The target is a winged helix DNA-binding protein. Its site is mostly helical, with hydrophobic patches set among charged side chains.

Target sequence: MATDTSDAVDNLEKELVTLARRLRGLQRTLSDEAHPDLEPAQYALLNHVEELAPVRMADLVAALEVDKGPVSRACARLEEEGLLKRAADKSDARATLLTLTAAGKRKLTAARKKRHKVIEDLLKDWSPAQVKTFATQVSKFNKLAD

The starting binder, a three-helix miniprotein: MSFRLNKKIVKIILEIIERAMEKGDPSIDGFTPEDKKEFKKLIEAYKNGNSFYAASYFYYFFN

The predicted pose of the binder on its target:
Amino acid sequence: MATDTSDAVDNLEKELVTLARRLRGLQRTLSDEAHPDLEPAQYALLNHVEELAPVRMADLVAALEVDKGPVSRACARLEEEGLLKRAADKSDARATLLTLTAAGKRKLTAARKKRHKVIEDLLKDWSPAQVKTFATQVSKFNKLAD
Amino acid sequence: MSFRLNKKIVKIILEIIERAMEKGDPSIDGFTPEDKKEFKKLIEAYKNGNSFYAASYFYYFFN
């Protein structure tokens, strides 16, 4: 590259703004379907609960590295909607364990398939090697400030 | 999960967008008024301690 690091960072910043715009457009496409997708917060919670279940609220919050209040409210909403359930923790009567209901698993599975298909269509002309390289760079970027 | 919620990365991205919108940078020319409104909501949520909401937006597209 003929440009210095400062020029490369400036270009990256412009590309990140463009990416954010493109993600907005993709979200609108997903929201216009006859079968509305999960909201971003719901999707994130169901994925993390599925991975960690059975999981205590405190451990879920710690794994997410975010504020407890918003997570607790979103979990309560998912429970009200029948997608998430709680049970007493046998090892600690004061704690409850979160798991997905059958309906929650089905909704999450459907949402994953829908987004996977959209991403596949976007990348249809990319070689497997190009996709792998992109995923590697995104992973490196995502780990910054860990 | 291949991607974690990473609030420092989300913060960096939102600050870049905020500066671009404040300056009228050409990089935001493709944003609809609705897009700008939604990103202002994400920025406000982040600044008010609701990093979960902001991070979930980006998590949604990569997981």
């Amino acid at each position: 590259m003929a440009t210095d690091t400062s020029d490369a960072v400036d270009n990256l910043e412009k590309e990140l703004v463009t990416l954010a715009r493109r993600l907005r457009g993709l979200q609108r496409t997903l929201s216009d379907e006859a079968h509305p997708d999960l909201e971003p917060a719901q999707y994130a919670l169901l994925n993390h609960v599925e991975e960690l279940a059975p999981v205590r609220m405190a451990d879920l919050v710690a794994a997410l590295e975010v504020d407890k209040g918003p997570v607790s409210r979103a979990c309560a909403r998912l429970e009200e909607e029948g997608l998430l359930k709680r049970a007493a923790d046998k090892s600690d009567a004061r704690a409850t364990l979160l798991t997905l209901t059958a309906a929650g698993k089905r909704k999450l599975t459907a949402a994953r398939k829908k987004r996977h298909k959209v991403i596949e269509d976007l990348l249809k002309d990319w070689s497997p090697a190009q996709v792998k390289t992109f995923a590697t760079q995104v992973s490196k970027f995502n780990k910054l400030a860990d | 999960m291949s991607f974690r919620l990473n609030k420092k990365i989300v913060k960096i991205i939102l600050e870049i967008i905020e500066r671009a919108m404040e300056k009228g940078d050409p990089s935001i020319d493709g944003f609809t008024p609705e897009d700008k409104k939604e990103f202002k909501k994400l920025i406000e949520a982040y600044k008010n301690g609701n990093s979960f909401y902001a991070a979930s937006y980006f998590y949604y597209f990569f997981n």

All structures and effects on binding described here come from prediction, not from experiment. Substituted residues are always the binder's, and the partners they touch are the target's. Each round starts from the template, the best design so far.

Round 1 changes Leu5 to Asn, Phe31 to Gln and Glu38 to Asn. Leu5 rests on Leu64, Phe31 on Val17 and Arg21, and Glu38 on Arg24. This leaves a far weaker predicted binder with no reliable placement, perhaps because two hydrophobic contacts turn polar.

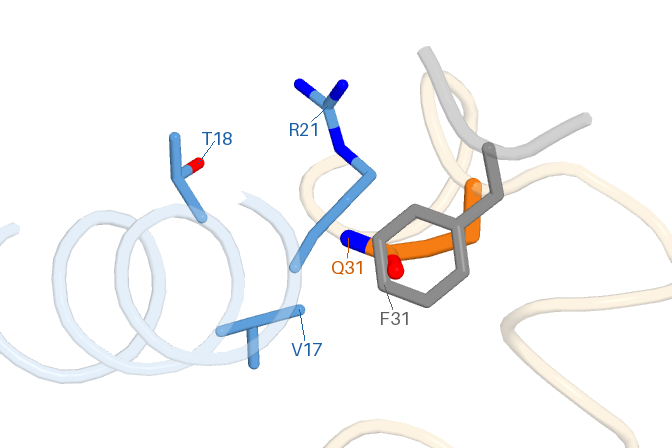
Phe31 to Gln near target Val17 and Arg21, with the old side chain gray, the new orange and target residues blue. Dashes in these pictures mark polar contacts in a single prediction; some don't hold up in repeat predictions, and the text doesn't count them.

Round 2 tries Ile28 to Leu, Phe39 to Ile and Tyr60 to Phe. Ile28 grazes Val17, Phe39 covers Ala20 and Arg24, and Tyr60 meets Leu30, Pro40, Tyr43 and Arg115. Against the template, the prediction is worse. Phe60 loses Pro40, and Ile39, probably too short, holds no lasting contact.

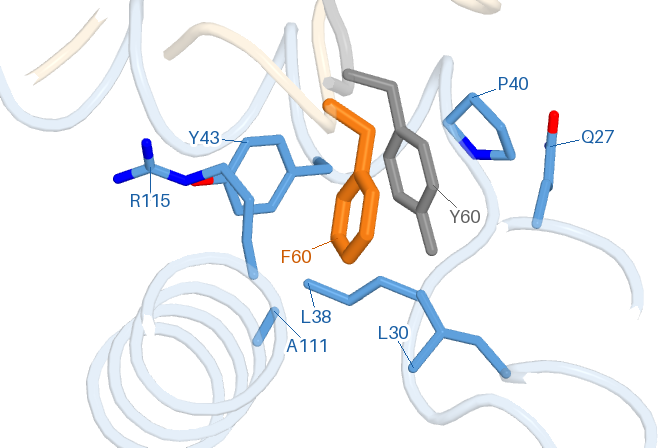
Tyr60 to Phe near target Pro40, Tyr43 and Arg115.

Round 3 makes Ile16 to Leu, Tyr57 to Gln and Asn63 to Ser. Ile16 touches Glu13, Tyr57 lies against Gln27 and hydrogen-bonds to Arg24's backbone, and Asn63's backbone bonds to Tyr43. Predicted affinity turns out much higher, and all three carry forward. Leu16 keeps Glu13, Ser63 brushes Asn142, and Gln57 hydrogen-bonds to Arg24 while reaching Pro40. Glutamine may suit that arginine better than a bulky ring does, though its contribution is not isolated.

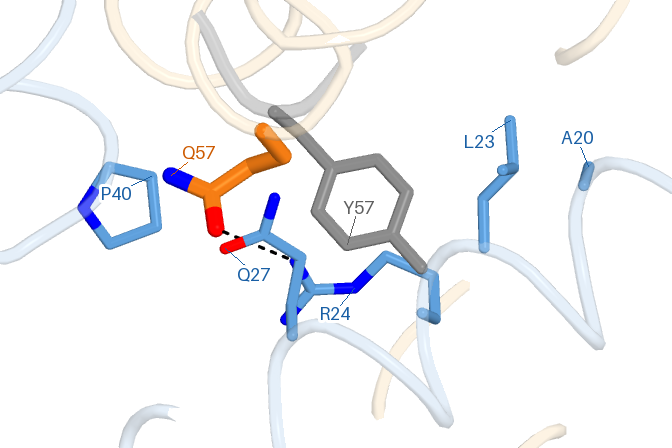
Tyr57 to Gln near target Arg24, Gln27 and Pro40.

Round 4 changes Ile9 to Gln, Glu38 to Leu and Phe61 to Lys. Ile9 contacts Phe141 and Ala145, Glu38 pairs with Arg24 and Arg28, and Phe61 contacts Leu23 and Ile119. The modelled interaction is severely undermined, with no dependable pose. Losing salt bridges while putting polar groups on hydrophobic patches is a plausible cause.

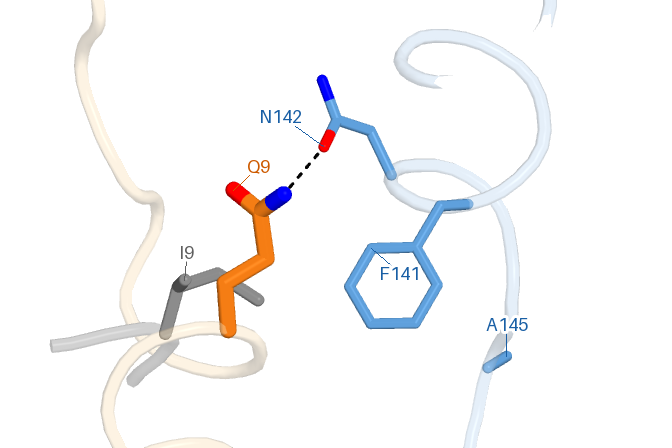
Ile9 to Gln near target Phe141 and Ala145.

Round 5 combines Asn6 to Val, Gln57 to Asn, Phe61 to Pro and Phe62 to Leu. Asn6 bonds to Asn142's backbone, Gln57 spans Arg24 and Pro40, and both phenylalanines meet Leu23, Phe62 only lightly. Together they greatly loosen predicted binding. Asn57 keeps Arg24 but misses Pro40, and Val6 disengages. Pro61 still reaches Leu23, but probably distorts the third helix.

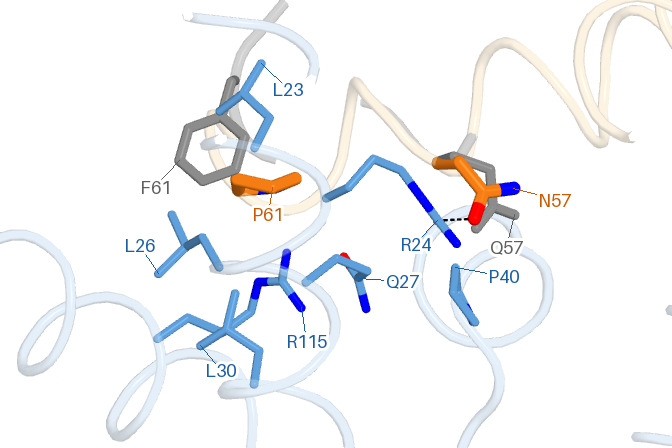
Phe61 to Pro and Gln57 to Asn near target Leu23 and Arg24, with the old binder overlaid on the new pose.

Round 6 tests Leu16 to Phe, Leu42 to Arg and Phe62 to Met. Leu16 sits on Glu13, Leu42 skims Arg24, and Phe62 skims Leu19, Leu23 and Asn142. The computed verdict is strongly unfavorable. Phe16 retains Glu13, but binder Glu38 loses both salt bridges, possibly because the new arginine competes for it.

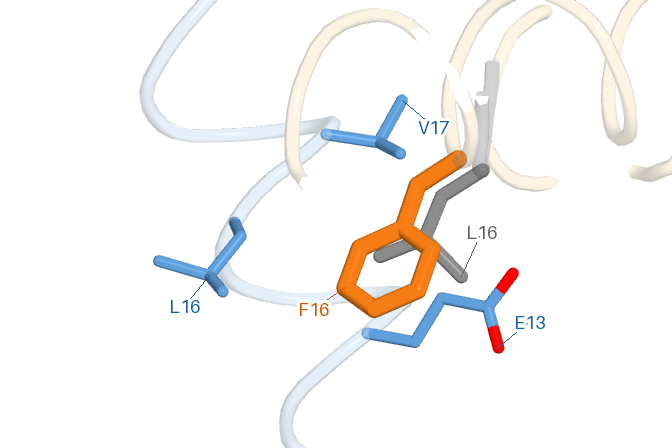
Leu16 to Phe near target Glu13 and Val17.

Round 7 brings Lys8 to Leu, Gly49 to Tyr, Tyr59 to Ile and Tyr60 to Met. Lys8 touches Ala145, Gly49 grazes Asp67, Tyr59 spans Tyr43, Ala44, Asn47 and His48, and Tyr60 meets Arg115 and Ile119. The result is a weaker predicted binder. Met60 stays engaged, but Ile59 keeps only Ala44, suggesting it cannot replace the ring's broad face.

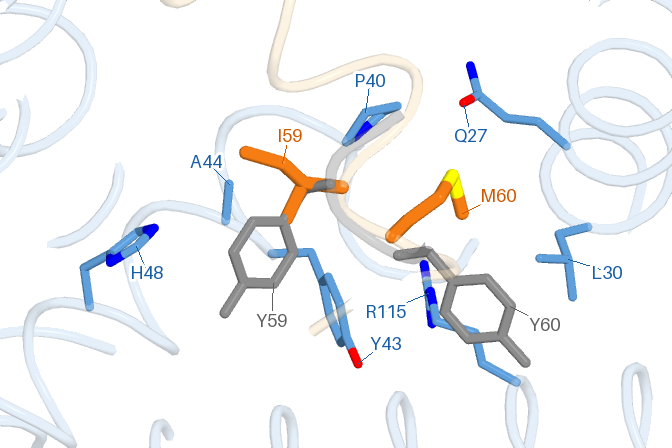
Tyr60 to Met and Tyr59 to Ile near target Tyr43, Ala44 and Arg115.

Round 8 makes Phe3 to His, Gln57 to Tyr, Phe58 to Leu and Phe62 to Tyr. Phe3's backbone bonds to His48, Gln57 bonds to Arg24, Phe58 covers Ala20 and Arg24, and Phe62 brushes Leu23. The variant is predicted to be worse than the template. His3 disengages, Tyr57 trades Arg24 for Ala20, and Leu58 only grazes Leu23, so a poorer grip on Arg24 may be responsible.

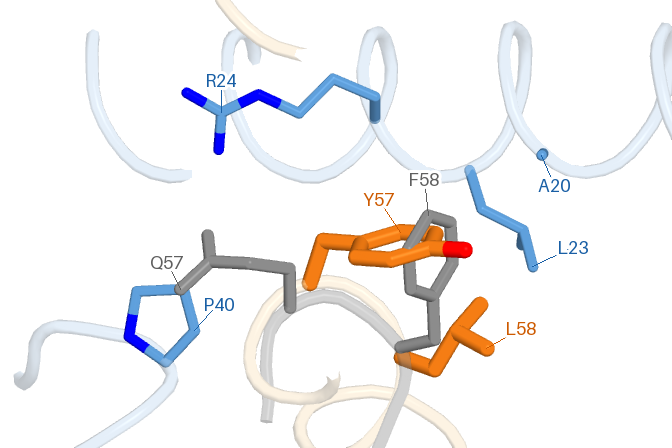
Gln57 to Tyr and Phe58 to Leu near target Ala20 and Arg24.

Round 9 tries Gly49 to Phe near Asp67, Phe58 to Leu over Ala20 and Arg24, and Tyr59 to Phe on the patch from Tyr43 to His48. Computed affinity comes out lower. Leu58 makes only glancing contact and Phe59 none that persists, hinting that the tyrosine hydroxyl helps seat the ring.

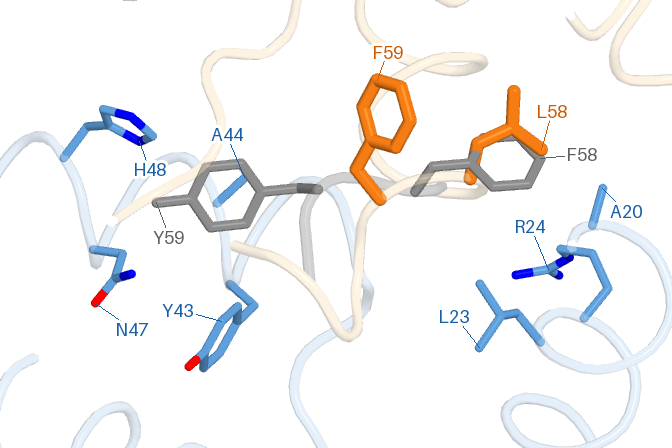
Tyr59 to Phe and Phe58 to Leu near target Ala20, Tyr43 and Asn47.

Round 10 changes Leu5 to Glu, Asp35 to Phe and Tyr60 to Gln. Leu5 skims the Leu64 region, Asp35 touches Arg21 and pairs with Arg28, and Tyr60 bonds to Arg115's backbone. The predicted interaction is badly undermined, and no trustworthy pose emerges. Removing both a salt bridge and an aromatic anchor could explain it.

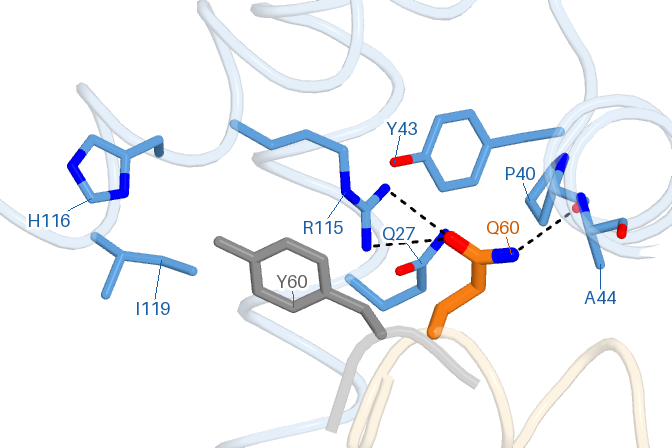
Tyr60 to Gln near target Arg115 and Ile119.

Round 11 introduces Asn6 to Val, Gly30 to Asp and Phe31 to Trp. Asn6 bonds to Asn142's backbone, Gly30 grazes Arg21, and Phe31 covers Val17 and Arg21. These tighten predicted binding and join the template. Val6 gives up its bond, but Asp30's backbone bonds to Arg21 and Trp31 keeps both partners. An acid and a larger ring plausibly complement that arginine.

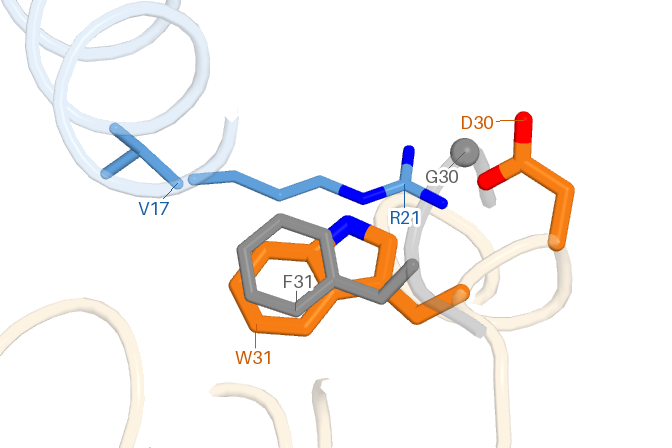
Phe31 to Trp and Gly30 to Asp near target Val17 and Arg21.

Round 12 tests Lys7 to Pro, Leu16 to Ile, Asp30 to Glu and Glu34 to Ala. Lys7 bonds to the backbones of Leu64 and Glu65, Leu16 touches Glu13 and Val17, Asp30 holds Arg21, and Glu34 pairs with Arg28. The prediction is strongly unfavorable. Ile16 keeps its partners, but the other three lose their polar interactions, and proline may also strain the first helix.

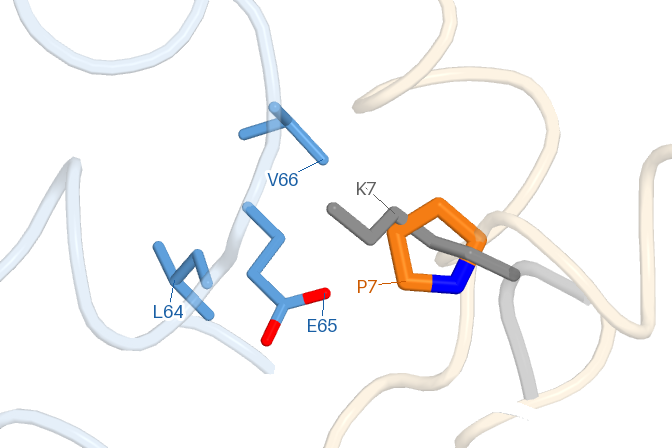
Lys7 to Pro near target Leu64, Glu65 and Val66.

Round 13 combines Ile13 to Leu, Asp35 to Glu, Phe61 to Val and Phe62 to Leu. Ile13 touches target Leu16, Val17 and Ala20, and Asp35 pairs with Arg21 and Arg28. Phe61 contacts Leu23, Leu26, Arg115 and Val118, and Phe62 contacts Leu19 and Leu23. This gives a stronger predicted binder and a new template. Leu13 keeps target Leu16 and Ala20, Glu35 keeps Arg21, and Leu62 keeps Leu23. Val61 retains both leucines and adds a backbone bond to Gln27, so smaller side chains may let the helix settle closer.

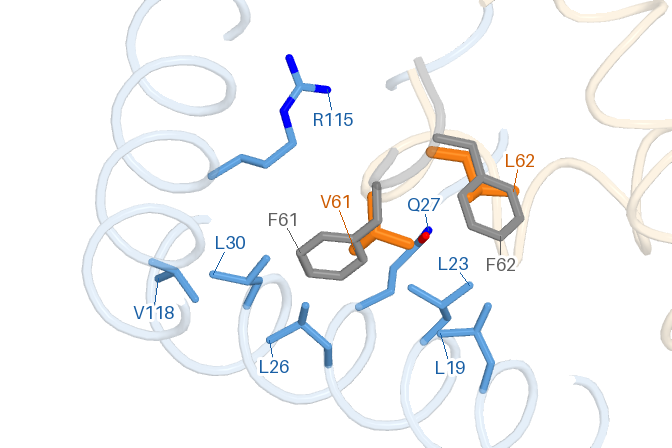
Phe61 to Val and Phe62 to Leu near target Leu23, Leu26 and Gln27.

Round 14 makes Glu35 to Val, Glu38 to Gln, Phe39 to Tyr and Phe52 to Met. The first three engage the cluster of Arg21, Arg24 and Arg28, while Phe52 nestles among Ala41, Leu45, Val66, Pro70 and Val71. Modelled binding is worse than the template's. Gln38 and Tyr39 form hydrogen bonds, which probably cannot replace the lost salt bridges, and Met52 misses Pro70.

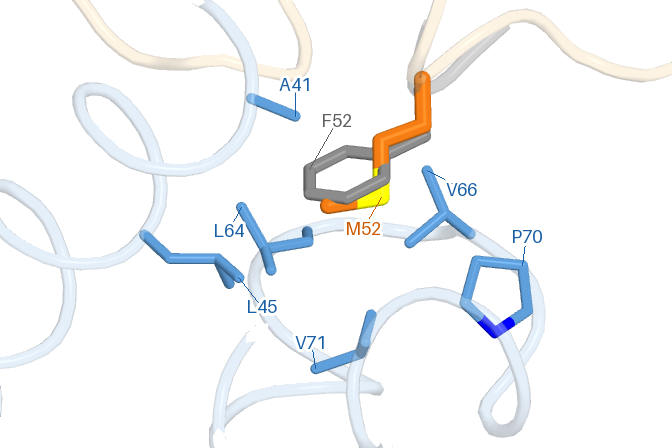
Phe52 to Met near target Leu45, Val66 and Pro70.

Round 15 changes Phe3 to Gln, Phe58 to Val and Val61 to Asn. Phe3 lies on Ala44, His48 and Leu64, Phe58 on Ala20 and Arg24, and Val61 on Leu23, Leu26 and Gln27. Expected affinity is much lower, and the binder shifts. Gln3 bonds to His48, but the other two scarcely reach the target, suggesting too much hydrophobic surface is gone.

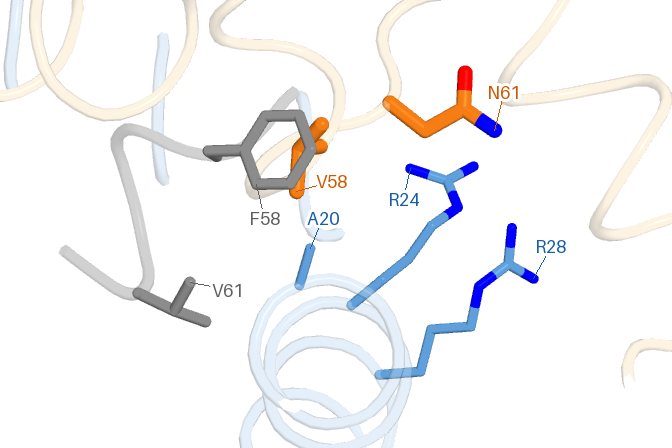
Val61 to Asn and Phe58 to Val near target Ala20 and Arg24, with the old binder overlaid on the new pose.

Round 16 tries Leu13 to Met, Glu35 to Asp and Phe39 to Gln. Leu13 touches target Leu16 and Ala20, Glu35 pairs with Arg21, and Phe39 covers Ala20, Arg21 and Arg24. The computed interaction is greatly weakened. Asp35 preserves the salt bridge, while Met13 keeps only Ala20 and Gln39 just brushes Arg24, so lost packing is the likelier cause.

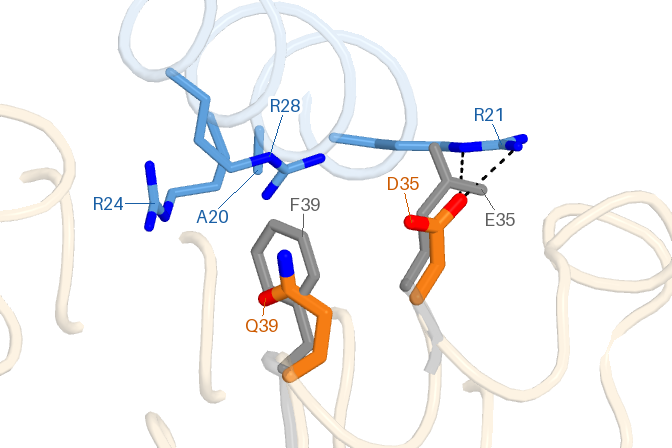
Phe39 to Gln and Glu35 to Asp near target Arg21 and Arg24.

Round 17 introduces Phe3 to Lys, Leu13 to Pro, Phe58 to Gln and Tyr60 to His. Phe3 lies against His48, Leu13 and Phe58 share Ala20, and Tyr60 engages Gln27, Leu30, Tyr43, Ala111 and Arg115. These sharply loosen predicted binding, and the pose moves. Lys3 and Gln58 disengage and His60 makes only faint contact. The missing aromatic packing and a mid-helix proline could both contribute.

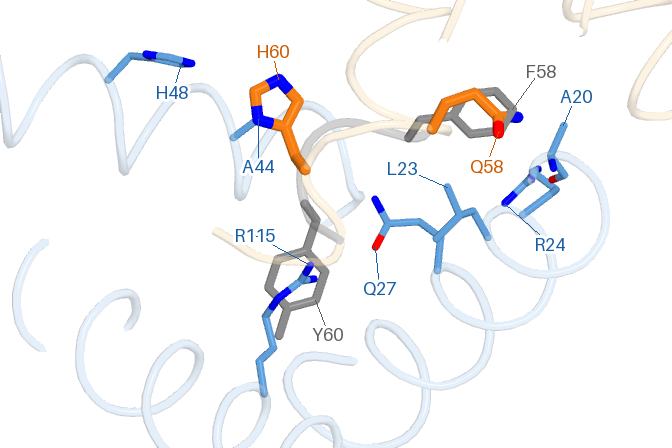
Tyr60 to His and Phe58 to Gln near target Arg24, Gln27 and Arg115, with the old binder overlaid on the new pose.

The best design is that of round 13, which also carries the substitutions of rounds 3 and 11 and is predicted to bind far better than the start.

Its sequence: MSFRLVKKIVKILLELIERAMEKGDPSIDDWTPEEKKEFKKLIEAYKNGNSFYAASQFYYVLS

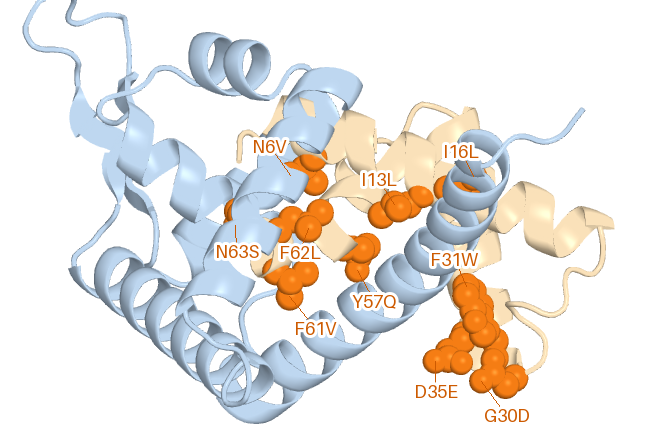
The final complex, with the target pale blue, the binder pale orange and side chains that differ from the start as orange spheres.

Because substitutions always come in groups, preferences at single positions are inferences. The predictions favor aromatic anchors on the binder: Phe39 and Phe58 over target Ala20 and Arg24, Phe52 in the pocket around Val66, Phe3 and Tyr59 by His48, and Tyr60 against Arg115. They favor aliphatic residues at binder position 13, facing Ala20, and at 61 and 62, facing Leu23. The target's arginine cluster is best met by acids at 30, 35 and 38, a large ring at 31 and glutamine at 57, while binder Lys7 supplies hydrogen bonds to the backbone of Leu64 and Glu65. The predictions disfavor prolines within helices, neutralizing those acids, and shrinking the aromatic anchors or swapping hydrophobic contacts for polar ones.